# Designing a minibinder against an Azospirillum DUF305 protein

The target is a DUF305 domain-containing protein from Azospirillum.

Target sequence: MMQGQGMHQGQRAQNMPKDPASRAYMQSMQKMNRDMRSKRMIGDADADFARMMAAHHQGAIDMAHIELQYGKDPDLKAMAQKMIDDQTKEVQQLQDWMKQHPAKQAAK

Starting binder sequence: MTTAEFLRRIWDSGRRADREFLEALERRRGADGDDEVIRQFEEWRREHDEIFARLYRRLEEEERNS

Folding the sequences together gives this model.
């Protein structure tokens, strides 16, 4: 039974960094952890790996965007842009692989 | 290229990206304050790398047995 619509577990907010960029990084890591924990292992080892790796890569892409938004170091921003470019291609490769290899029940 | 080789290459790329991002977080930190972000990132990396290592080991075993 929900009381206080929109209230989430606020304990993590109490420990959040004061710097906005660091806060954004922490929130992104926490979201990524939730996303990966929510994935159910289906017993197809290749599919489970690919699904988890795509989620991991998307989280890295999200953090690279945070660096572009808040970062002031040109070399780190260039690294972040390259990370977005490379990781986006790899997410596409994983997604294409999964389309060509649809997950089956436990592939033993 | 086998499925295991494909997925290993992508895994290695992700590990490099995570390491580079950790270094960026460390440079941003400066002196004080938010070592917790770095510590949580390190723990996150270890936990996820262990998950991928277990899954990769199983896919290699299944390919040998198929």
């Amino acid at each position: 039974m929900m009381q206080g619509q929109g209230m989430h577990q606020g304990q993590r907010a109490q420990n959040m960094p004061k710097d906005p960029a660091s806060r954004a990084y922490m929130q992104s890591m926490q979201k990524m952890n939730r996303d990966m924990r929510s994935k159910r292992m289906i017993g197809d080892a290749d599919a489970d790996f690919a699904r988890m790796m795509a989620a991991h890569h998307q989280g890295a892409i999200d953090m690279a965007h945070i660096e572009l938004q808040y970062g002031k170091d040109p070399d780190l921003k260039a690294m972040a842009q390259k990370m977005i470019d490379d990781q986006t291609k790899e997410v596409q490769q994983l997604q294409d692989w999964m389309k060509q290899h649809p997950a089956k029940q436990a592939a033993k | 290229m086998t499925t295991a080789e494909f997925l290993r290459r992508i895994w290695d790329s992700g590990r490099r990206a995570d390491r580079e991002f950790l270094e960026a977080l460390e440079r941003r930190r400066g002196a004080d304050g938010d070592d917790e972000v770095i510590r949580q990132f390190e723990e996150w990396r270890r936990e996820h790398d262990e998950i991928f290592a277990r899954l990769y080991r199983r896919l290699e075993e299944e390919e040998r047995n198929s």

Every structure and outcome here is computed, so the verdicts reflect predictions rather than measured affinities.

## Step 1: L7F

Q: What happens when Leu7, in the binder's first helix, becomes phenylalanine?

A: Predicted affinity rises, and L7F is carried forward. Leucine rests against target Phe49 and Ala50. Phenylalanine keeps both and also reaches Asp46, Leu94 and Trp97, although binder Thr3 loses touch with Asp46. The larger ring probably fills this mostly hydrophobic patch more completely.

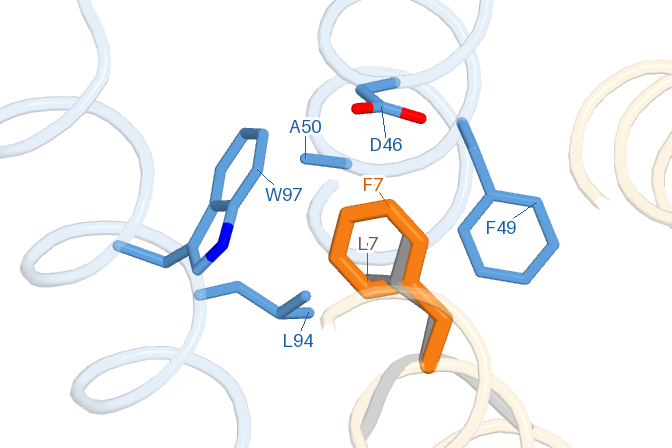
L7F, with the old side chain in gray, the new one in orange, and target Asp46, Phe49, Ala50, Leu94 and Trp97 in blue. Only one of the repeated predictions is pictured each time, with dashes for its possible hydrogen bonds; the text goes by what most predictions agree on, which may be fewer bonds.

## Step 2: V37A and W44D

Q: How does the second helix respond to V37A and W44D together?

A: Predicted binding is about the same, and neither is kept. Val37 touches target Ser22, Tyr25 and Met26, whereas alanine retains only Met26. Trp44 lies against target Met29, His56 and Met63, while aspartate just grazes Met29 and Asn33. Contacts shift elsewhere too, but do not clearly explain why the lost packing costs so little.

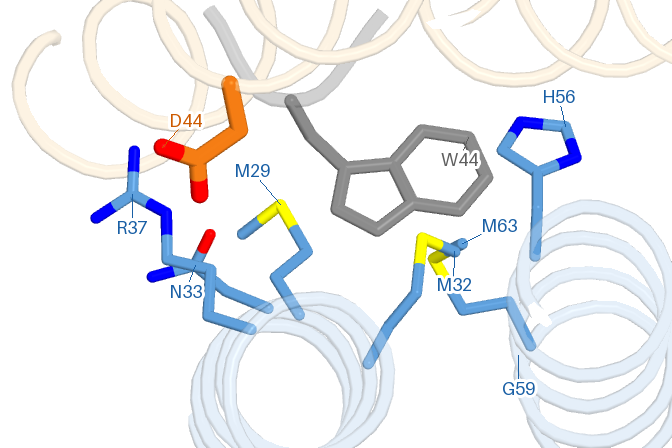
W44D with target Met29, Asn33, His56 and Met63.

## Step 3: F21Y

Q: Does adding a hydroxyl to binder Phe21, in the first helix, matter?

A: The predicted effect is neutral, so phenylalanine stays. Tyrosine forms a hydrogen bond with target Tyr25 and reaches Ala80, keeping Glu67 and Met83 but leaving Met63 and Met79. The polar gain may offset the lost methionine packing.

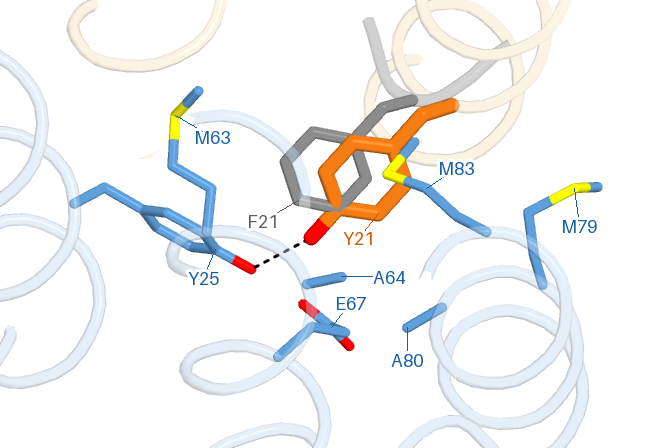
F21Y among target Tyr25, Met63, Glu67, Met79, Ala80 and Met83.

## Step 4: L55F

Q: What does an aromatic ring do in place of Leu55 in the second helix?

A: Predicted affinity falls sharply, and leucine stays. Leu55 fits against target Met41, Asp48 and Phe49, but phenylalanine keeps only Phe49. Among other shifts, binder Arg28 loses its salt bridge to target Glu67. This site seems poorly shaped for a broad, rigid ring.

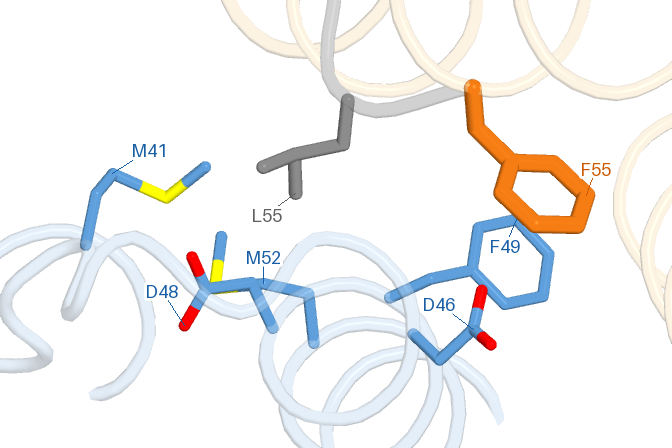
L55F beside target Met41, Asp48 and Phe49.

## Step 5: I10L

Q: Can leucine stand in for its isomer, Ile10, in the first helix?

A: The calculation finds little difference, and Ile10 remains. Leucine holds on to target Glu90 and Leu94 but gives up Met53 and His57. A new hydrogen bond from binder Ser13 to target Gln87 may help compensate.

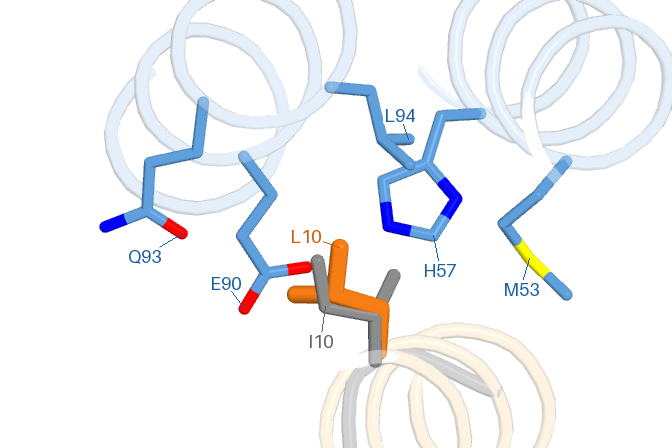
I10L with target Met53, His57, Glu90 and Leu94.

## Step 6: F52W

Q: What if Phe52, in the second helix, grows into tryptophan?

A: The substitution is predicted to impair binding and is dropped. Phenylalanine nestles among target Met36, Phe49, Met52, Met53 and His56, whereas tryptophan contacts only Phe49. The indole is probably too bulky to settle into this methionine-rich pocket.

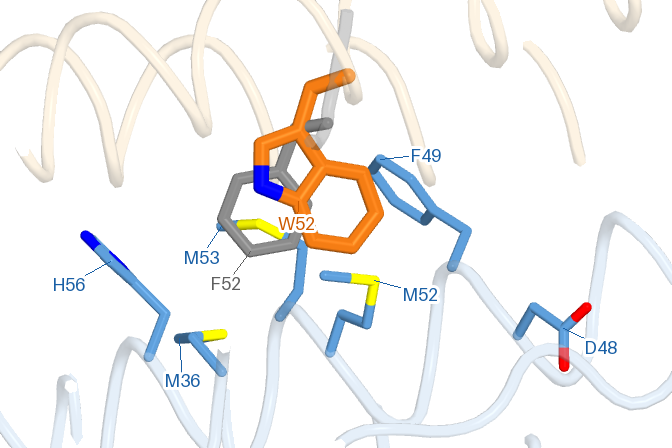
F52W among target Met36, Phe49, Met52, Met53 and His56.

## Step 7: I51N

Q: How does polar asparagine fare in place of the neighboring binder residue, Ile51?

A: It is disfavored by the calculation, so Ile51 stays. Isoleucine only brushes target Met36 and Met41, and asparagine only brushes Met52, which explains little. Asparagine's lower helix propensity may contribute, as may binder Arg28 switching its salt bridge from target Glu67 to Asp19.

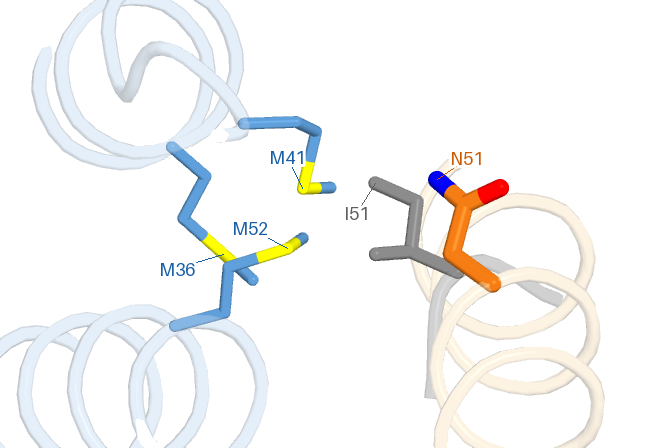
I51N near target Met36, Met41 and Met52.

## Step 8: F6V and E36Q

Q: What comes of pairing F6V in the first helix with E36Q in the second?

A: Predicted affinity holds level, and the pair is set aside. Phe6 leans on target Gln93 and Trp97, while valine scarcely reaches Gln93. Gln36 keeps glutamate's contact with target Met26, adding Pro17 and a hydrogen bond to the Asn15 backbone. Loss and gain may cancel, but neither is tested alone.

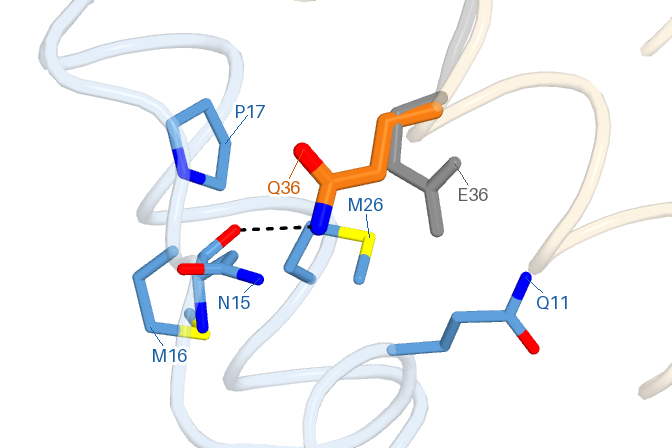
E36Q with target Asn15, Pro17 and Met26.

## Step 9: V37L

Q: Does lengthening binder Val37 to leucine make a difference?

A: Predicted binding hardly moves, and valine stays. Both side chains meet target Ser22, Tyr25 and Met26. Together with the alanine in step 2, this suggests a position tolerant of different sizes.

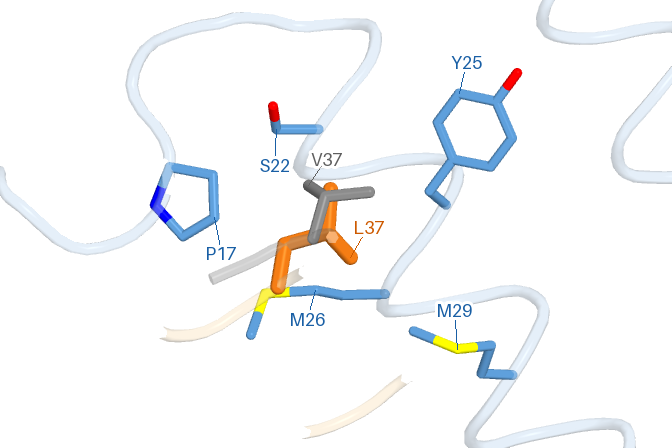
V37L beside target Ser22, Tyr25 and Met26.

## Step 10: L59I

Q: Can isoleucine stand in for Leu59, late in the second helix?

A: The predicted effect is positive, and L59I joins L7F in the best design so far. Leucine touches only target Asp46, while isoleucine also engages Ala45 and Phe49. Branching closer to the backbone appears to suit this surface, even though binder Arg28 loses its salt bridge to target Glu67.

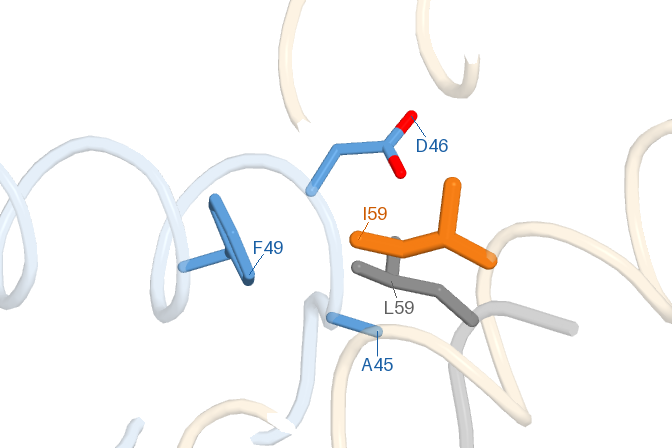
L59I with target Ala45, Asp46 and Phe49.

## Step 11: E62V

Q: What happens when valine replaces Glu62, near the binder's C terminus?

A: Predicted affinity is essentially unchanged, so Glu62 remains. Glutamate sits near target Asp46, which is also negative, and valine makes no lasting target contact. Any relief from repulsion may be offset as binder Arg58 loses its hydrogen bond to the backbone of target Gly43.

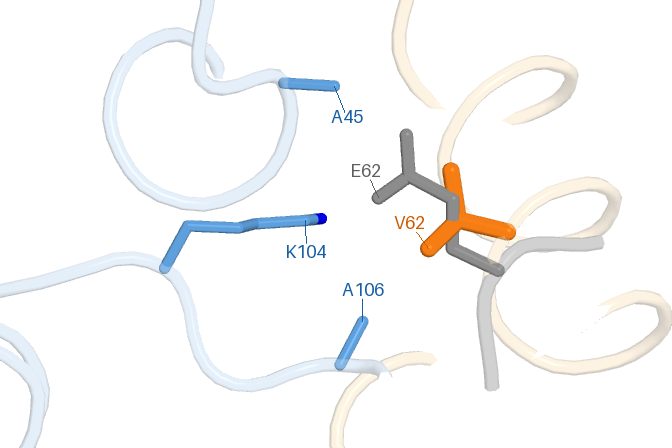
E62V with target Ala45, Lys104 and Ala106.

## Step 12: F21I and D34I

Q: How does the design fare with F21I in the first helix and D34I early in the second?

A: The pair is predicted to improve binding, and both are carried forward. Ile21 keeps target Met63 and Met83 and gains Ala60, giving up the ring's contacts with Tyr25, Ala64, Glu67 and Met79. Asp34 hydrogen-bonds to target Ser22 but lies near the negative Asp19, whereas Ile34 rests against Ser22 and Tyr25. Trading repulsion for packing is a plausible benefit, though neither substitution can be credited alone.

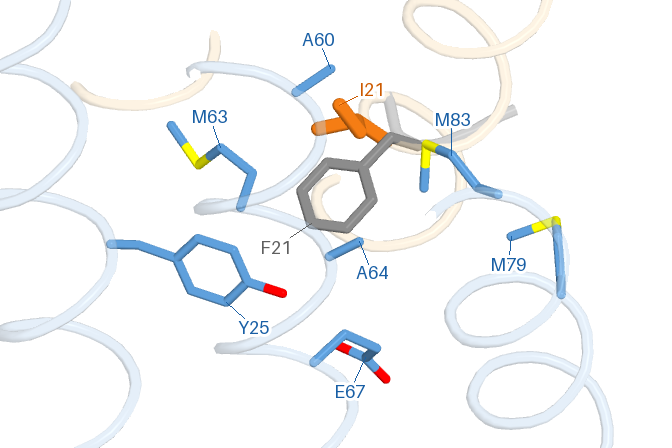
F21I among target Tyr25, Ala60, Met63, Glu67 and Met83.

## Step 13: I21A and R58V

Q: What follows from shortening a side chain in each helix, with I21A and R58V?

A: The calculation shows no clear preference, and neither is adopted. Ala21 loses target Ala60 and Met63 and only skims Met83. Val58 keeps target Ala45 but lacks arginine's hydrogen bond to Gly43. Binder Leu25 and Phe41 now reach target Met63, perhaps covering for the missing isoleucine.

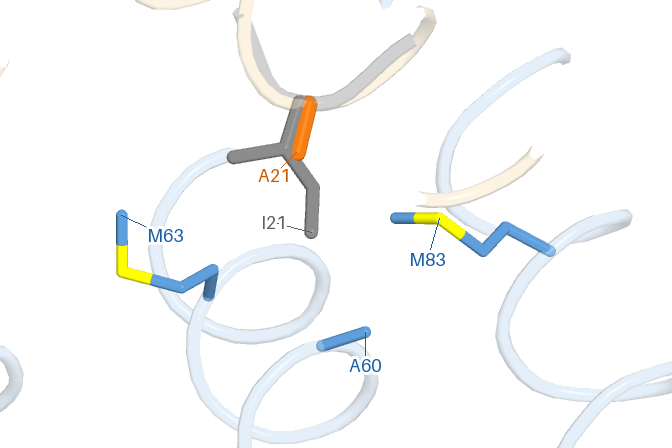
I21A with target Ala60, Met63 and Met83.

## Step 14: R27K and R58F

Q: What about replacing an arginine in each helix, with R27K and R58F?

A: The predicted effect is negligible, and both arginines stay. Lys27 still touches target Leu76 but loses the salt bridge to Asp73. Phe58 forfeits the hydrogen bond to target Gly43 and most of the contact with Ala45. These polar links probably contribute little.

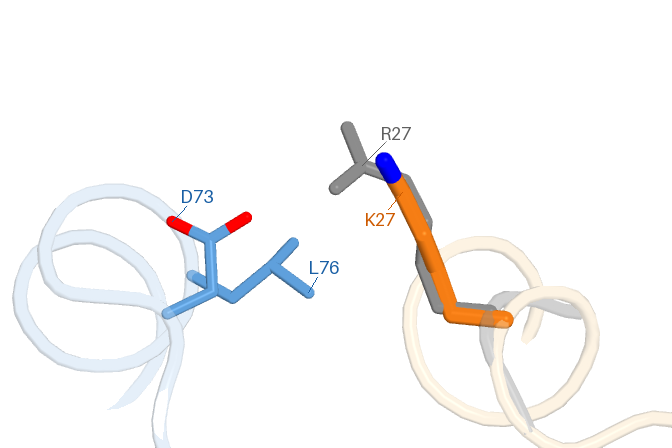
R27K beside target Asp73 and Leu76.

## Step 15: G14T

Q: What does threonine do in place of Gly14 in the first helix?

A: Predicted affinity stays about the same, and glycine is retained. Glycine makes only glancing contact with target His56, His57 and Gln87. Threonine presses against target Met53 and His56 and hydrogen-bonds to His57. The contacts do not explain why this brings no gain.

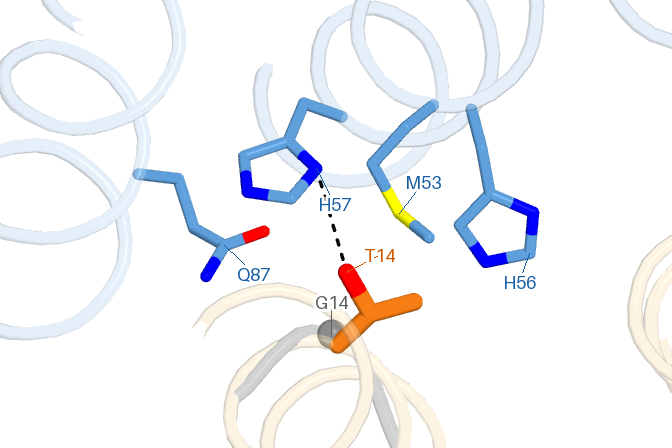
G14T with target Met53, His56, His57 and Gln87.

## Step 16: S13E and A24E

Q: How does the first helix take the added charges of S13E and A24E?

A: Predicted binding is little changed, and the best design so far stands. Ser13 hydrogen-bonds to target Gln87 and Glu90, while Glu13 loses those bonds and lies against the like-charged Glu90. Glu24 keeps alanine's contact with target Glu67 but also brings negative charges together. The contacts leave the lack of a penalty unexplained.

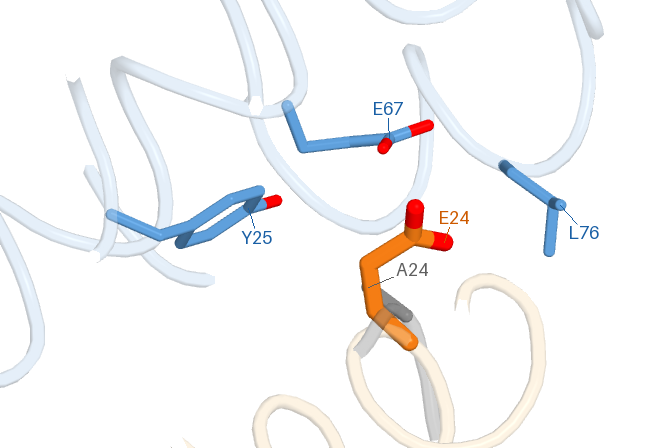
A24E near target Tyr25, Glu67 and Leu76.

## What this target wants from a binder

The best design overall carries L7F, F21I, D34I and L59I. It is predicted to bind far better than the starting design, and its interface is modelled with confidence.

Final binder sequence: MTTAEFFRRIWDSGRRADREILEALERRRGADGIDEVIRQFEEWRREHDEIFARLYRRIEEEERNS

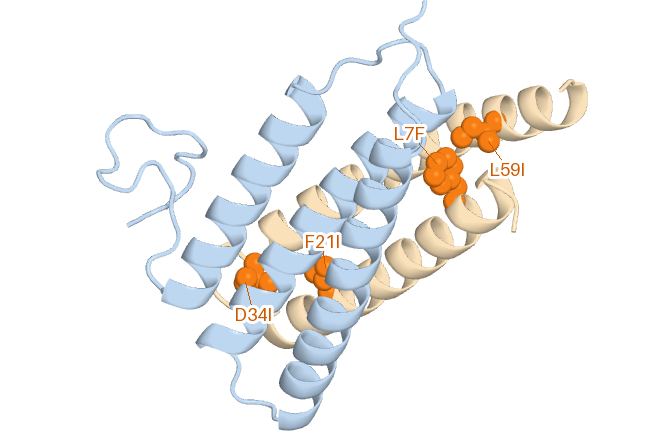
The final complex, with the target in pale blue, the binder in pale orange, and side chains that differ from the start as orange spheres.

The predictions favor well-fitted hydrophobic side chains along both binder helices, facing a methionine-rich surface. The clearest preferences surround target Phe49: phenylalanine at binder positions 7 and 52, leucine at 55 and isoleucine at 59, with a nonpolar residue at nearby 51. Toward target Met63 and Tyr25, they favor binder Ile21 and Ile34 as a pair, although positions 21 and 37 appear to accept several sizes.

The substitutions to avoid, by the calculation, are L55F above all, then F52W and I51N. Changing individual hydrogen bonds or salt bridges often has little predicted effect, so the shape of the hydrophobic contacts deserves attention first.